# Fitting a nanobody to the loops of aspartate racemase

How does a binder grip a surface where greasy and polar groups sit side by side? This site on a bacterial aspartate racemase, built largely from loops, mixes prolines, methionines and valines with charged residues and exposed backbone. A nanobody has to cover the nonpolar parts without leaving buried polar groups unpartnered.

The target sequence: MAEAAAPKRRPLVGIIGGMGPEATVDLMRRIILATPARDDADHIHVLADNNPAVPSRIKALIEKTGPSPLPELVRMAKGLASSGATMLAMPCNTAHYYAGDIAAAVTIPLLDMIVLTADRVAKMVPPKATIGMLASTAAIDIGLYERALRGHGLEINTPDRQGDVMAIIRAVKAGDTGTAQREDLSDIADELMQAGADIVLVACTELSILTDSITKTVPVVDALTVLAEEIVARTRA

The starting nanobody: QLQLVESGGGLVQAGGSMRLSCAASRNVILIYLGWHRQAPGKQRELVAKIVSGAAFYADSVKGRFTISRDNTKNTVYLQMNSLKVEDTAVYYCAAFSLEDRQWYWGQGTQVTVSS

Modelled complex:
């Protein structure tokens, strides 16, 4: 007699997306690439709310001039859960400021990209390593990665050329992922290493689009890759 | 997998010199090379590293230690001069393999500095 097991919910990954919309597509692509598959049925069922109308995280958190994105983020999380999502992921580093409130609004887990990435980095690097951050100025200012990484005893450096990092981010948002942006990012990553970093952390989903341009020259961890790999591990386990 | 093998450790008098070597078991591209050490009862700490062609040193060893690399032998060296009793530790070689996208550590070599 085969063992009678309790029915299990089929895994369905709900993506709280649109921040930006290209980063949401990039996460889905990375999930596909990280999945060992020979046919369509081997892939992970994903439901994405690719909502570019979510209020600006920058205007709410940094400028303090715009409405909170939290009500819309909660609405999206609840919608994905009611549609059958068994876990949530959010491909936006800055939006994780609200991760605790979002997680509290639903009964399914939210995969916290910040926590997962900091844990992965801590397992990879020596004690008291210095992490070179490639992130938006807003993400640096709100301090989510700084707090998580320092909680592991790690140090953080940011680029002298942070203004140029922002220019690359703006260019990617405008659709420019070409050679000039990739070379600039590579130069900045090299400068972080030359200033004492042991590894570069790519912690902006727009910059994640360009990460393959730096993986050949410096040790690098990409937060979006960590999130994709964790989704695959938890879904196929 | 890639193995890092340290050699050159042992006993040395304070004020003396010693050279450590670390050889990689495969001919792979290593884009981070470093030496770390762990003294009894203390946490492992960076001693020196080469990253992007530049050398970096812990403050406690600046001016006394020199890290270098021989790309033809896939070997990294740590020249330690003016040794102090507080340099006594197990010294570990570390490298990041571009191909494997992974950190590797050696088994360590003991350096003991006697007064």
């Amino acid at each position: 007699m085969a063992e009678a097991a309790a029915p299990k919910r089929r895994p369905l990954v709900g993506i709280i997306g649109g921040m930006g919309p290209e980063a949401t597509v990039d996460l889905m692509r990375r999930i596909i690439l990280a999945t060992p598959a020979r046919d369509d049925a081997d892939h992970i069922h994903v439901l994405a709310d690719n909502n570019p109308a979510v209020p600006s995280r920058i205007k709410a958190l940094i400028e303090k001039t715009g409405p909170s994105p939290l009500p819309e983020l909660v609405r999206m999380a609840k919608g994905l859960a009611s549609s059958g999502a068994t876990m949530l992921a959010m491909p936006c580093n800055t939006a994780h400021y609200y991760a605790g409130d979002i997680a509290a609004a639903v009964t399914i887990p939210l995969l916290d990209m910040i926590v997962l990435t900091a844990d992965r980095v801590a397992k990879m690097v020596p004690p008291k390593a210095t992490i070179g951050m490639l992130a938006s100025t807003a993400a640096i200012d709100i301090g989510l990665y700084e707090r998580a990484l320092r909680g592991h005893g790690l140090e953080i450096n940011t680029p002298d050329r942070q203004g140029d990092v922002m220019a690359i981010i703006r260019a990617v948002k405008a659709g420019d992922t070409g050679t000039a942006q990739r070379e600039d990012l590579s130069d900045i990553a090299d400068e972080l290493m030359q200033a004492g970093a042991d590894i570069v952390l790519v912690a902006c989903t727009e910059l994640s689009i360009l990460t393959d341009s730096i993986t050949k020259t410096v040790p690098v961890v990409d937060a979006l890759t960590v999130l994709a790999e964790e989704i695959v591990a938890r879904t196929r386990a | 997998q890639l193995q890092l093998v340290e050699s050159g450790g042992g006993l040395v008098q304070a004020g003396g010199s010693m050279r450590l070597s670390c050889a990689a078991s495969r001919n792979v591209i290593l884009i981070y090379l470093g030496w770390h050490r762990q003294a009894p009862g203390k946490q492992r700490e960076l001693v020196a590293k080469i990253v992007s062609g530049a050398a970096f040193y812990a403050d406690s060893v600046k001016g006394r230690f020199t890290i270098s690399r021989d790309n033809t032998k896939n070997t990294v060296y740590l020249q330690m001069n003016s040794l102090k009793v507080e340099d006594t530790a197990v010294y570990y070689c570390a490298a990041f393999s571009l191909e494997d996208r992974q950190w590797y550590w050696g088994q360590g070599t003991q350096v003991t500095v006697s007064s």

All structures and binding outcomes here are computed predictions, not measurements. Each step mutates the template, meaning the best design so far. Residues are numbered sequentially along each chain, not by an antibody scheme.

## Step 1: Arg101 to Asn

Changing Arg101 to Asn in CDR3 gives a nanobody predicted to bind more weakly. Arginine only grazes target Thr215 and Val220, yet the variant cannot be placed reliably. Such light contacts do not explain the loss.

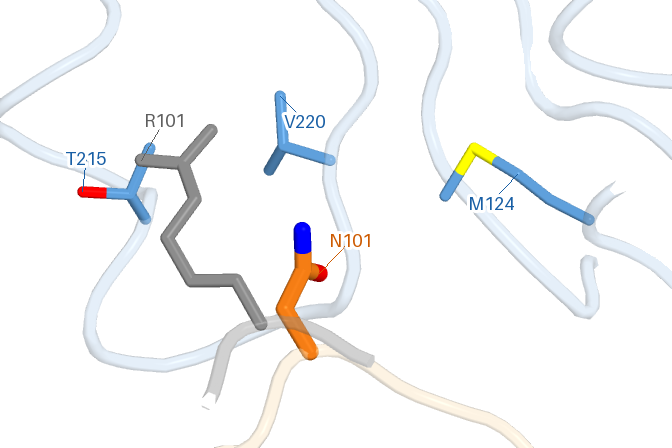
Arg101 to Asn, with the old side chain gray, the new one orange, and target Met124, Thr215 and Val220 blue. The close-ups each come from a single predicted structure, whose polar contacts are dashed; some don't hold up in repeat predictions, and the text doesn't count them.

## Step 2: Ile31 to Leu

With Ile31 to Leu in CDR1, the design is predicted to bind more tightly and becomes the template. Leucine keeps isoleucine's contacts with target Val218 and Pro219 and adds Thr217. Moving the side chain's branch outward probably suits this loop better. Elsewhere, the backbone of binder Ser52 gains a hydrogen bond to target Gln194, and Arg101 settles against target Thr215.

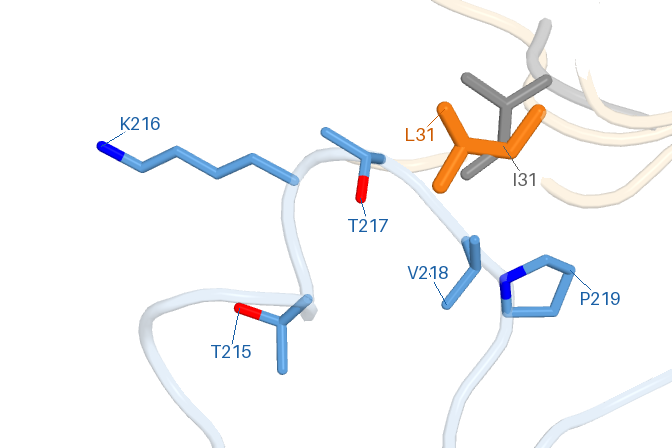
Ile31 to Leu beside target Thr217, Val218 and Pro219.

## Step 3: Leu98 to Phe

Leu98 to Phe in CDR3 leaves predicted binding about the same, so the template stays. Both side chains rest against target Lys216, and the larger ring finds no additional partner.

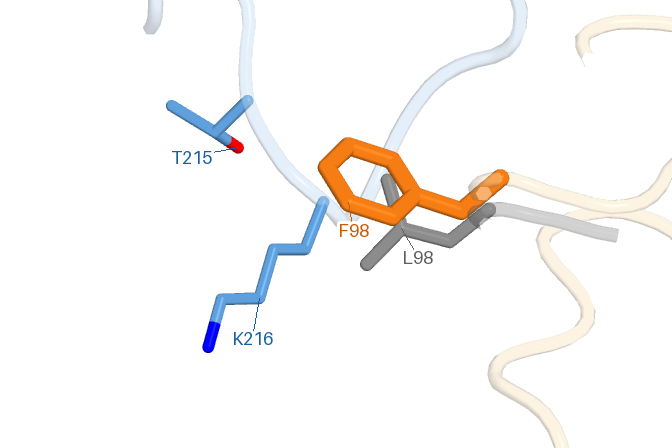
Leu98 to Phe near target Thr215 and Lys216.

## Step 4: Val51 to Lys

The CDR2 variant Val51 to Lys is predicted to bind far more weakly. Valine lies against target Met193, whereas lysine yields no trustworthy pose. A long, charged side chain is probably a poor match for this nonpolar contact.

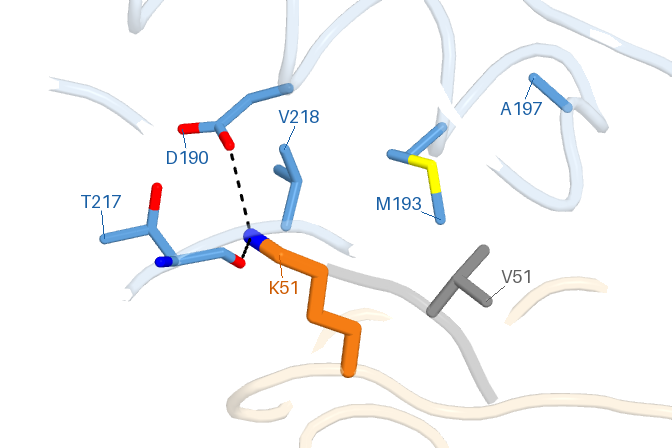
Val51 to Lys with target Asp190, Met193 and Ala197.

## Step 5: Tyr32 to Val

After Tyr32 to Val in CDR1, the nanobody is predicted to bind more tightly, and the mutation is carried forward. Tyrosine contacts target Asp198, while valine touches both Asp198 and Pro219. Binder Ser52 also gains target Met193, although Leu31 loses target Thr217. The compact side chain may let the surfaces settle differently.

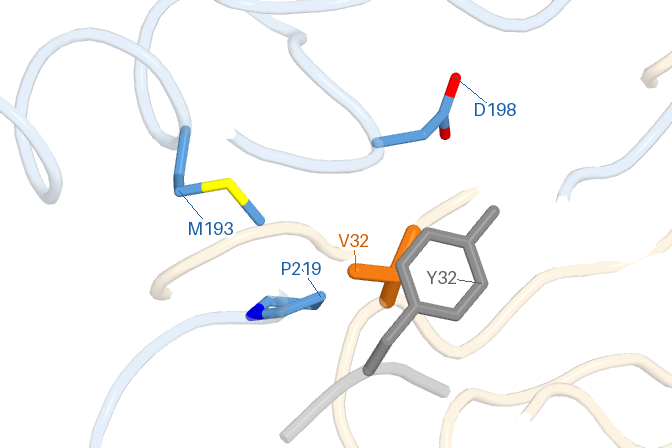
Tyr32 to Val among target Met193, Asp198 and Pro219.

## Step 6: Ser52 to Leu and Arg101 to Trp

Together, Ser52 to Leu in CDR2 and Arg101 to Trp give much weaker predicted binding. In the template, serine sits against target Met193 and Gln194, and arginine hydrogen-bonds to the backbone of target Thr215. The variant has no dependable pose. Either bulky replacement could be responsible.

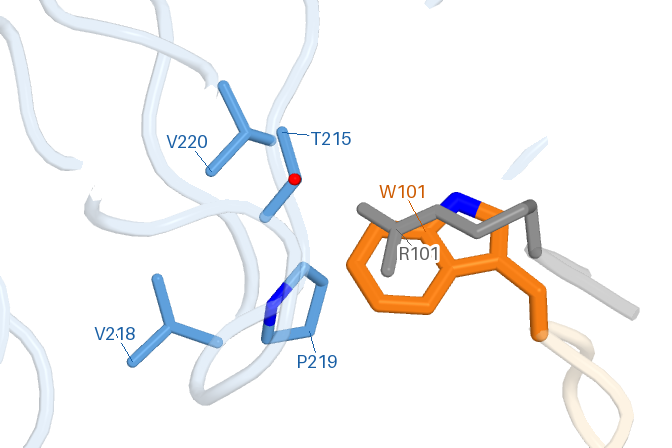
Arg101 to Trp near target Thr215, Val218, Pro219 and Val220.

## Step 7: Ser52 to Arg and Phe96 to Gln

Pairing Ser52 to Arg with Phe96 to Gln in CDR3 produces a design predicted to bind far more weakly. Its placement is uncertain. Arginine may crowd target Met193 and Gln194, while glutamine removes the ring that covers target Pro219, but the two effects cannot be separated.

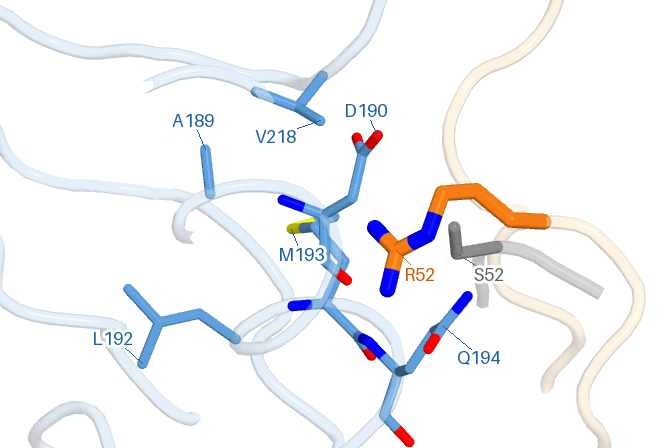
Ser52 to Arg, laid onto the template's pose, near target Asp190, Met193 and Gln194.

## Step 8: Trp103 to Phe

Trp103 to Phe in CDR3 is predicted to weaken binding greatly. Tryptophan spans target Met124, Val125, Pro126 and Asp198, a patch that phenylalanine only skims. Binder Leu31 also loses target Val218 and Pro219, and Val32 loses target Asp198. A single aromatic ring appears too small to hold this arrangement.

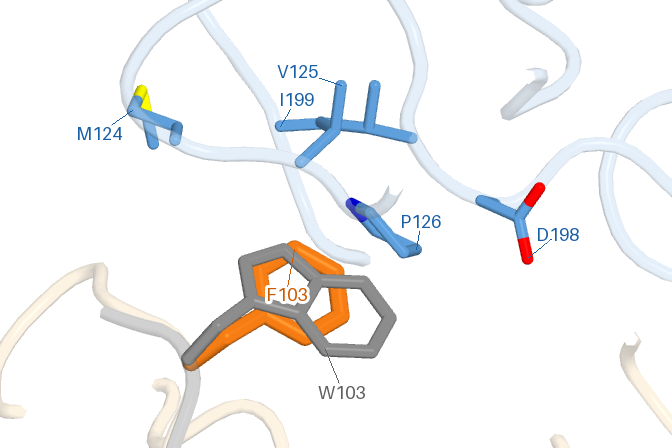
Trp103 to Phe with target Met124, Val125, Pro126, Asp198 and Ile199.

## Step 9: Val32 to Glu

With Val32 to Glu, the nanobody is predicted to bind far more weakly, and no reliable pose emerges. Valine touches target Asp198 and Pro219, so glutamate would probably bring one negative charge up against another.

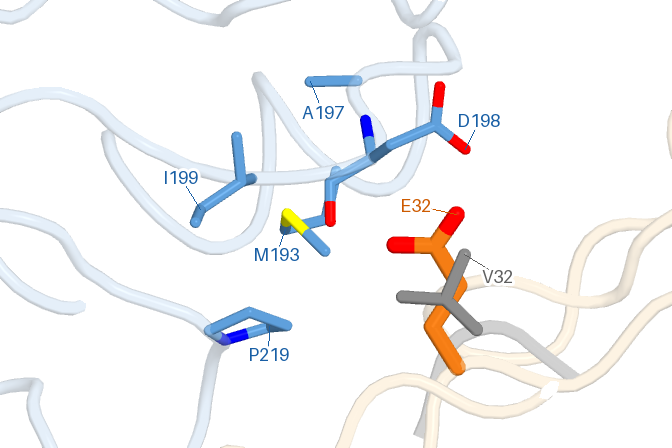
Val32 to Glu, laid onto the template's pose, beside target Asp198 and Pro219.

## Step 10: Phe56 to Asn

Weaker binding is predicted for Phe56 to Asn in CDR2. The ring lies over target Ala195 and Gly196, whereas asparagine contacts Gln194 and hydrogen-bonds to its backbone. Binder Lys49 gains hydrogen bonds too, but His36, Val32 and Ser52 each lose packing. The new polar bonds apparently do not repay the lost coverage.

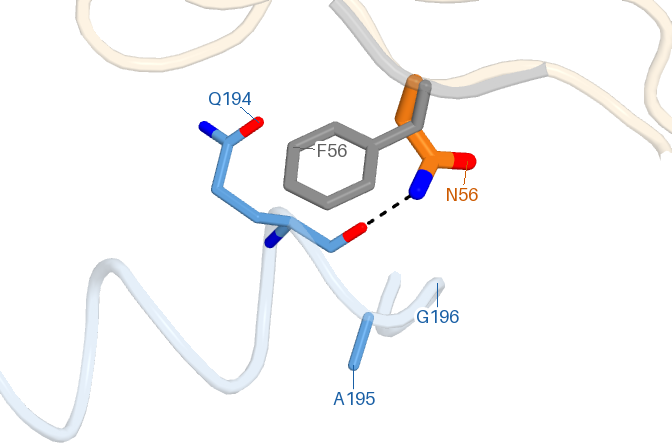
Phe56 to Asn, with the template laid onto the new pose, near target Gln194, Ala195 and Gly196.

## Step 11: Trp103 to Met

The Trp103 to Met variant is predicted to bind much more weakly. Of tryptophan's target partners, methionine keeps only Pro126, and the CDR1 contacts lost in step 8 disappear again. Both results suggest that this position needs the broad indole ring, beyond hydrophobicity alone.

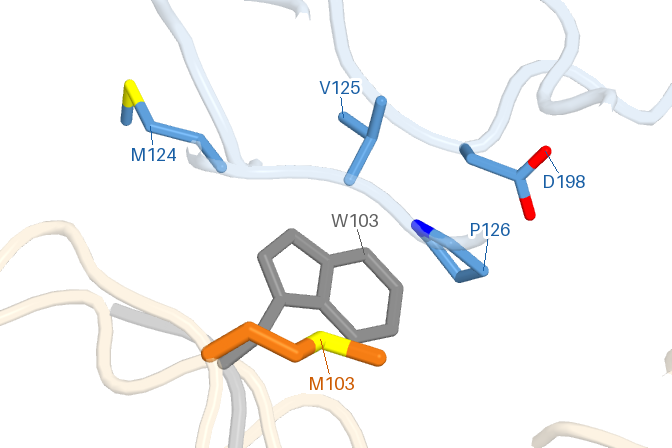
Trp103 to Met with target Met124, Val125, Pro126 and Asp198.

## Step 12: Lys49 to Arg

Lys49 to Arg in CDR2 weakens predicted binding. Both residues form a salt bridge with target Asp198, but hydrogen bonding moves from the backbone of target Gly196 to that of Met193 and Ala197. Meanwhile, CDR1 loses packing against target Asp198, Val218 and Pro219. The larger charged group may satisfy itself at its neighbours' expense.

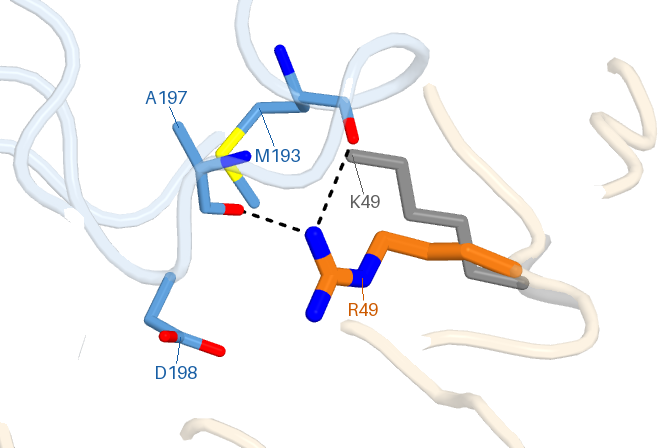
Lys49 to Arg, with the template laid onto the new pose, near target Met193, Ala197 and Asp198.

## Step 13: Val32 to Lys and Val51 to Met

Carrying both Val32 to Lys and Val51 to Met, the design is predicted to bind far more weakly and cannot be positioned with confidence. Lysine might have paired with target Asp198, and methionine with target Met193. Perhaps the longer chains do not fit where the valines sit, though neither can be blamed individually.

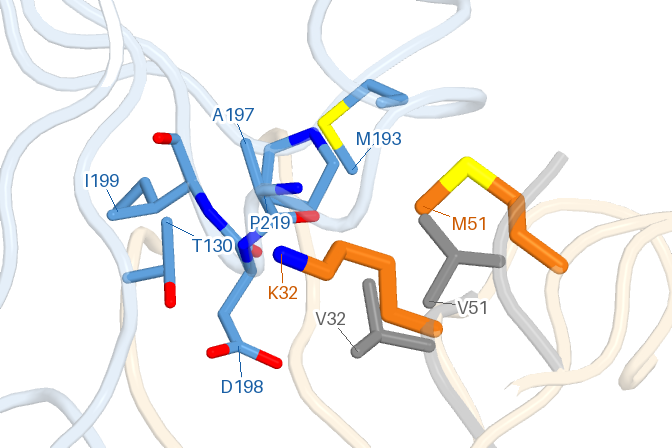
Val32 to Lys and Val51 to Met, laid onto the template's pose, near target Met193, Asp198 and Pro219.

## Step 14: Val32 to Ala

Changing Val32 to Ala leaves the nanobody predicted to bind more weakly. Alanine keeps target Pro219 but loses Asp198. The pose shifts, and binder Lys49 loses its salt bridge and its bond to target Gly196. Alanine may be too small to brace this region.

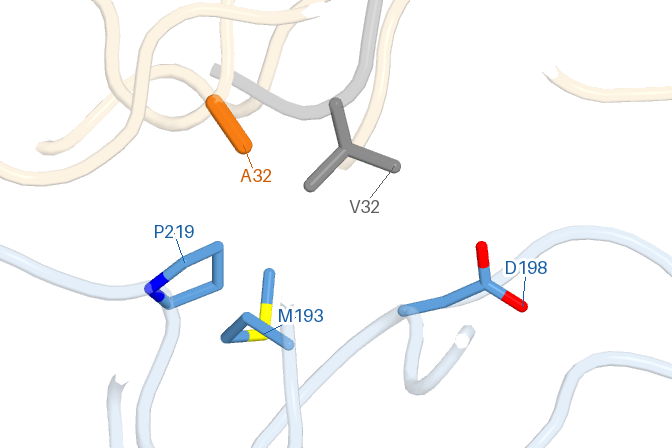
Val32 to Ala among target Met193, Asp198 and Pro219.

## Step 15: Arg101 to Tyr

For Arg101 to Tyr, predicted binding is far weaker. Tyrosine retains arginine's hydrogen bond to the backbone of target Thr215 and adds others to Val218 and Val220. However, binder Leu31 loses target Val218 and Pro219, and Val32 loses target Asp198. Tyrosine may compete with CDR1 for the same loop, so a local gain can mislead.

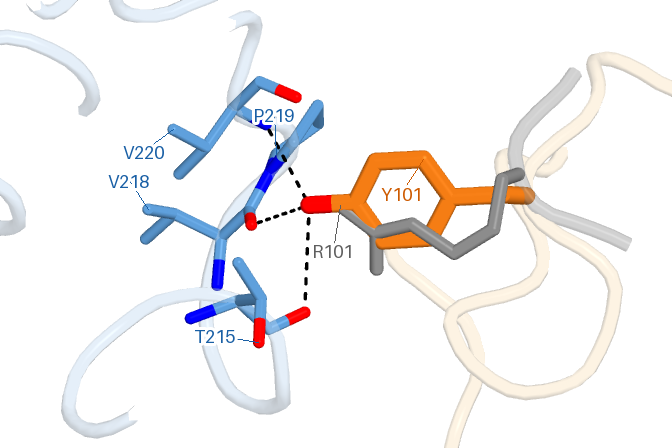
Arg101 to Tyr beside target Thr215, Val218, Pro219 and Val220.

## Step 16: Val32 to Tyr and Leu98 to Ala

With Val32 to Tyr and Leu98 to Ala, the design is predicted to bind more tightly and replaces the template from step 5. Tyrosine keeps target Asp198 but not Pro219. Alanine gives up target Lys216 and merely brushes Thr215, while binder Leu31 extends onto target Lys216 and Thr217.

This design differs from the step 2 template only by Ala98, so alanine is favored when Tyr32 is present, perhaps because it leaves room for Leu31. Whether restoring tyrosine helps is unresolved.

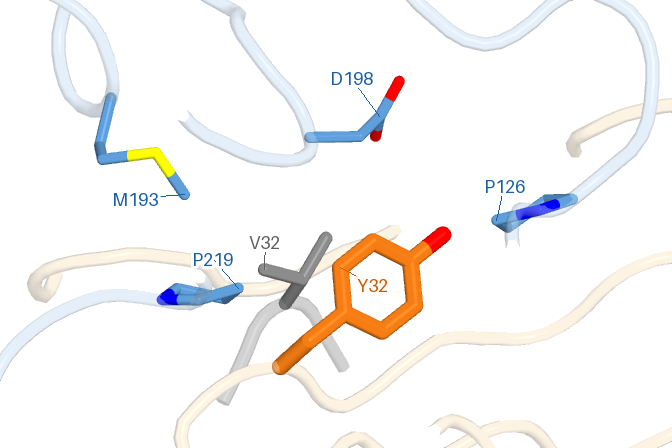
Val32 to Tyr with target Pro126, Met193, Asp198 and Pro219.

## What this target wants

The best design comes from step 16. It differs from the start by Ile31 to Leu and Leu98 to Ala, is predicted to bind far more tightly, and has a confidently modelled interface.

Its sequence: QLQLVESGGGLVQAGGSMRLSCAASRNVILLYLGWHRQAPGKQRELVAKIVSGAAFYADSVKGRFTISRDNTKNTVYLQMNSLKVEDTAVYYCAAFSAEDRQWYWGQGTQVTVSS

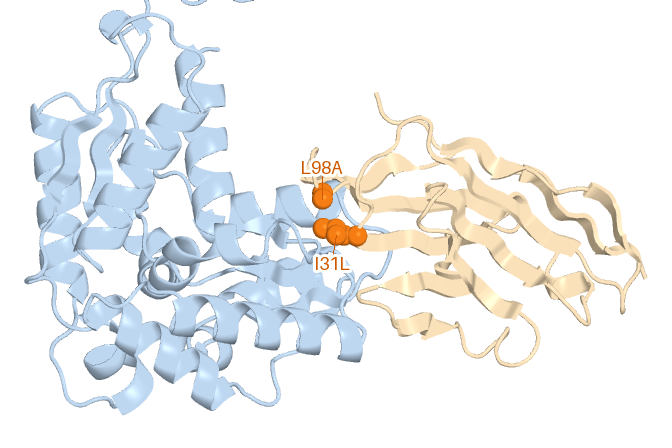
The final complex, with the target pale blue, the binder pale orange, and Leu31 and Ala98 as orange spheres.

The predictions favor broad nonpolar coverage around a well-placed charge. Binder Trp103 covers target Met124 through Pro126, with framework His36 and Trp105 also meeting that proline. Leu31 follows target Lys216 through Pro219, where Phe96 joins it. Val51 meets target Met193, Phe56 covers target Gln194 through Gly196, and Lys49 pairs with target Asp198.

Around these anchors, the models prefer valine or tyrosine at binder position 32, alanine at 98 alongside Tyr32, and arginine at 101. Serine remains the cautious choice at 52, where larger residues appear only in double mutations. The predictions argue against shrinking Trp103, placing charge at 32 or 51, and adding hydrogen bonds at the cost of CDR1 packing.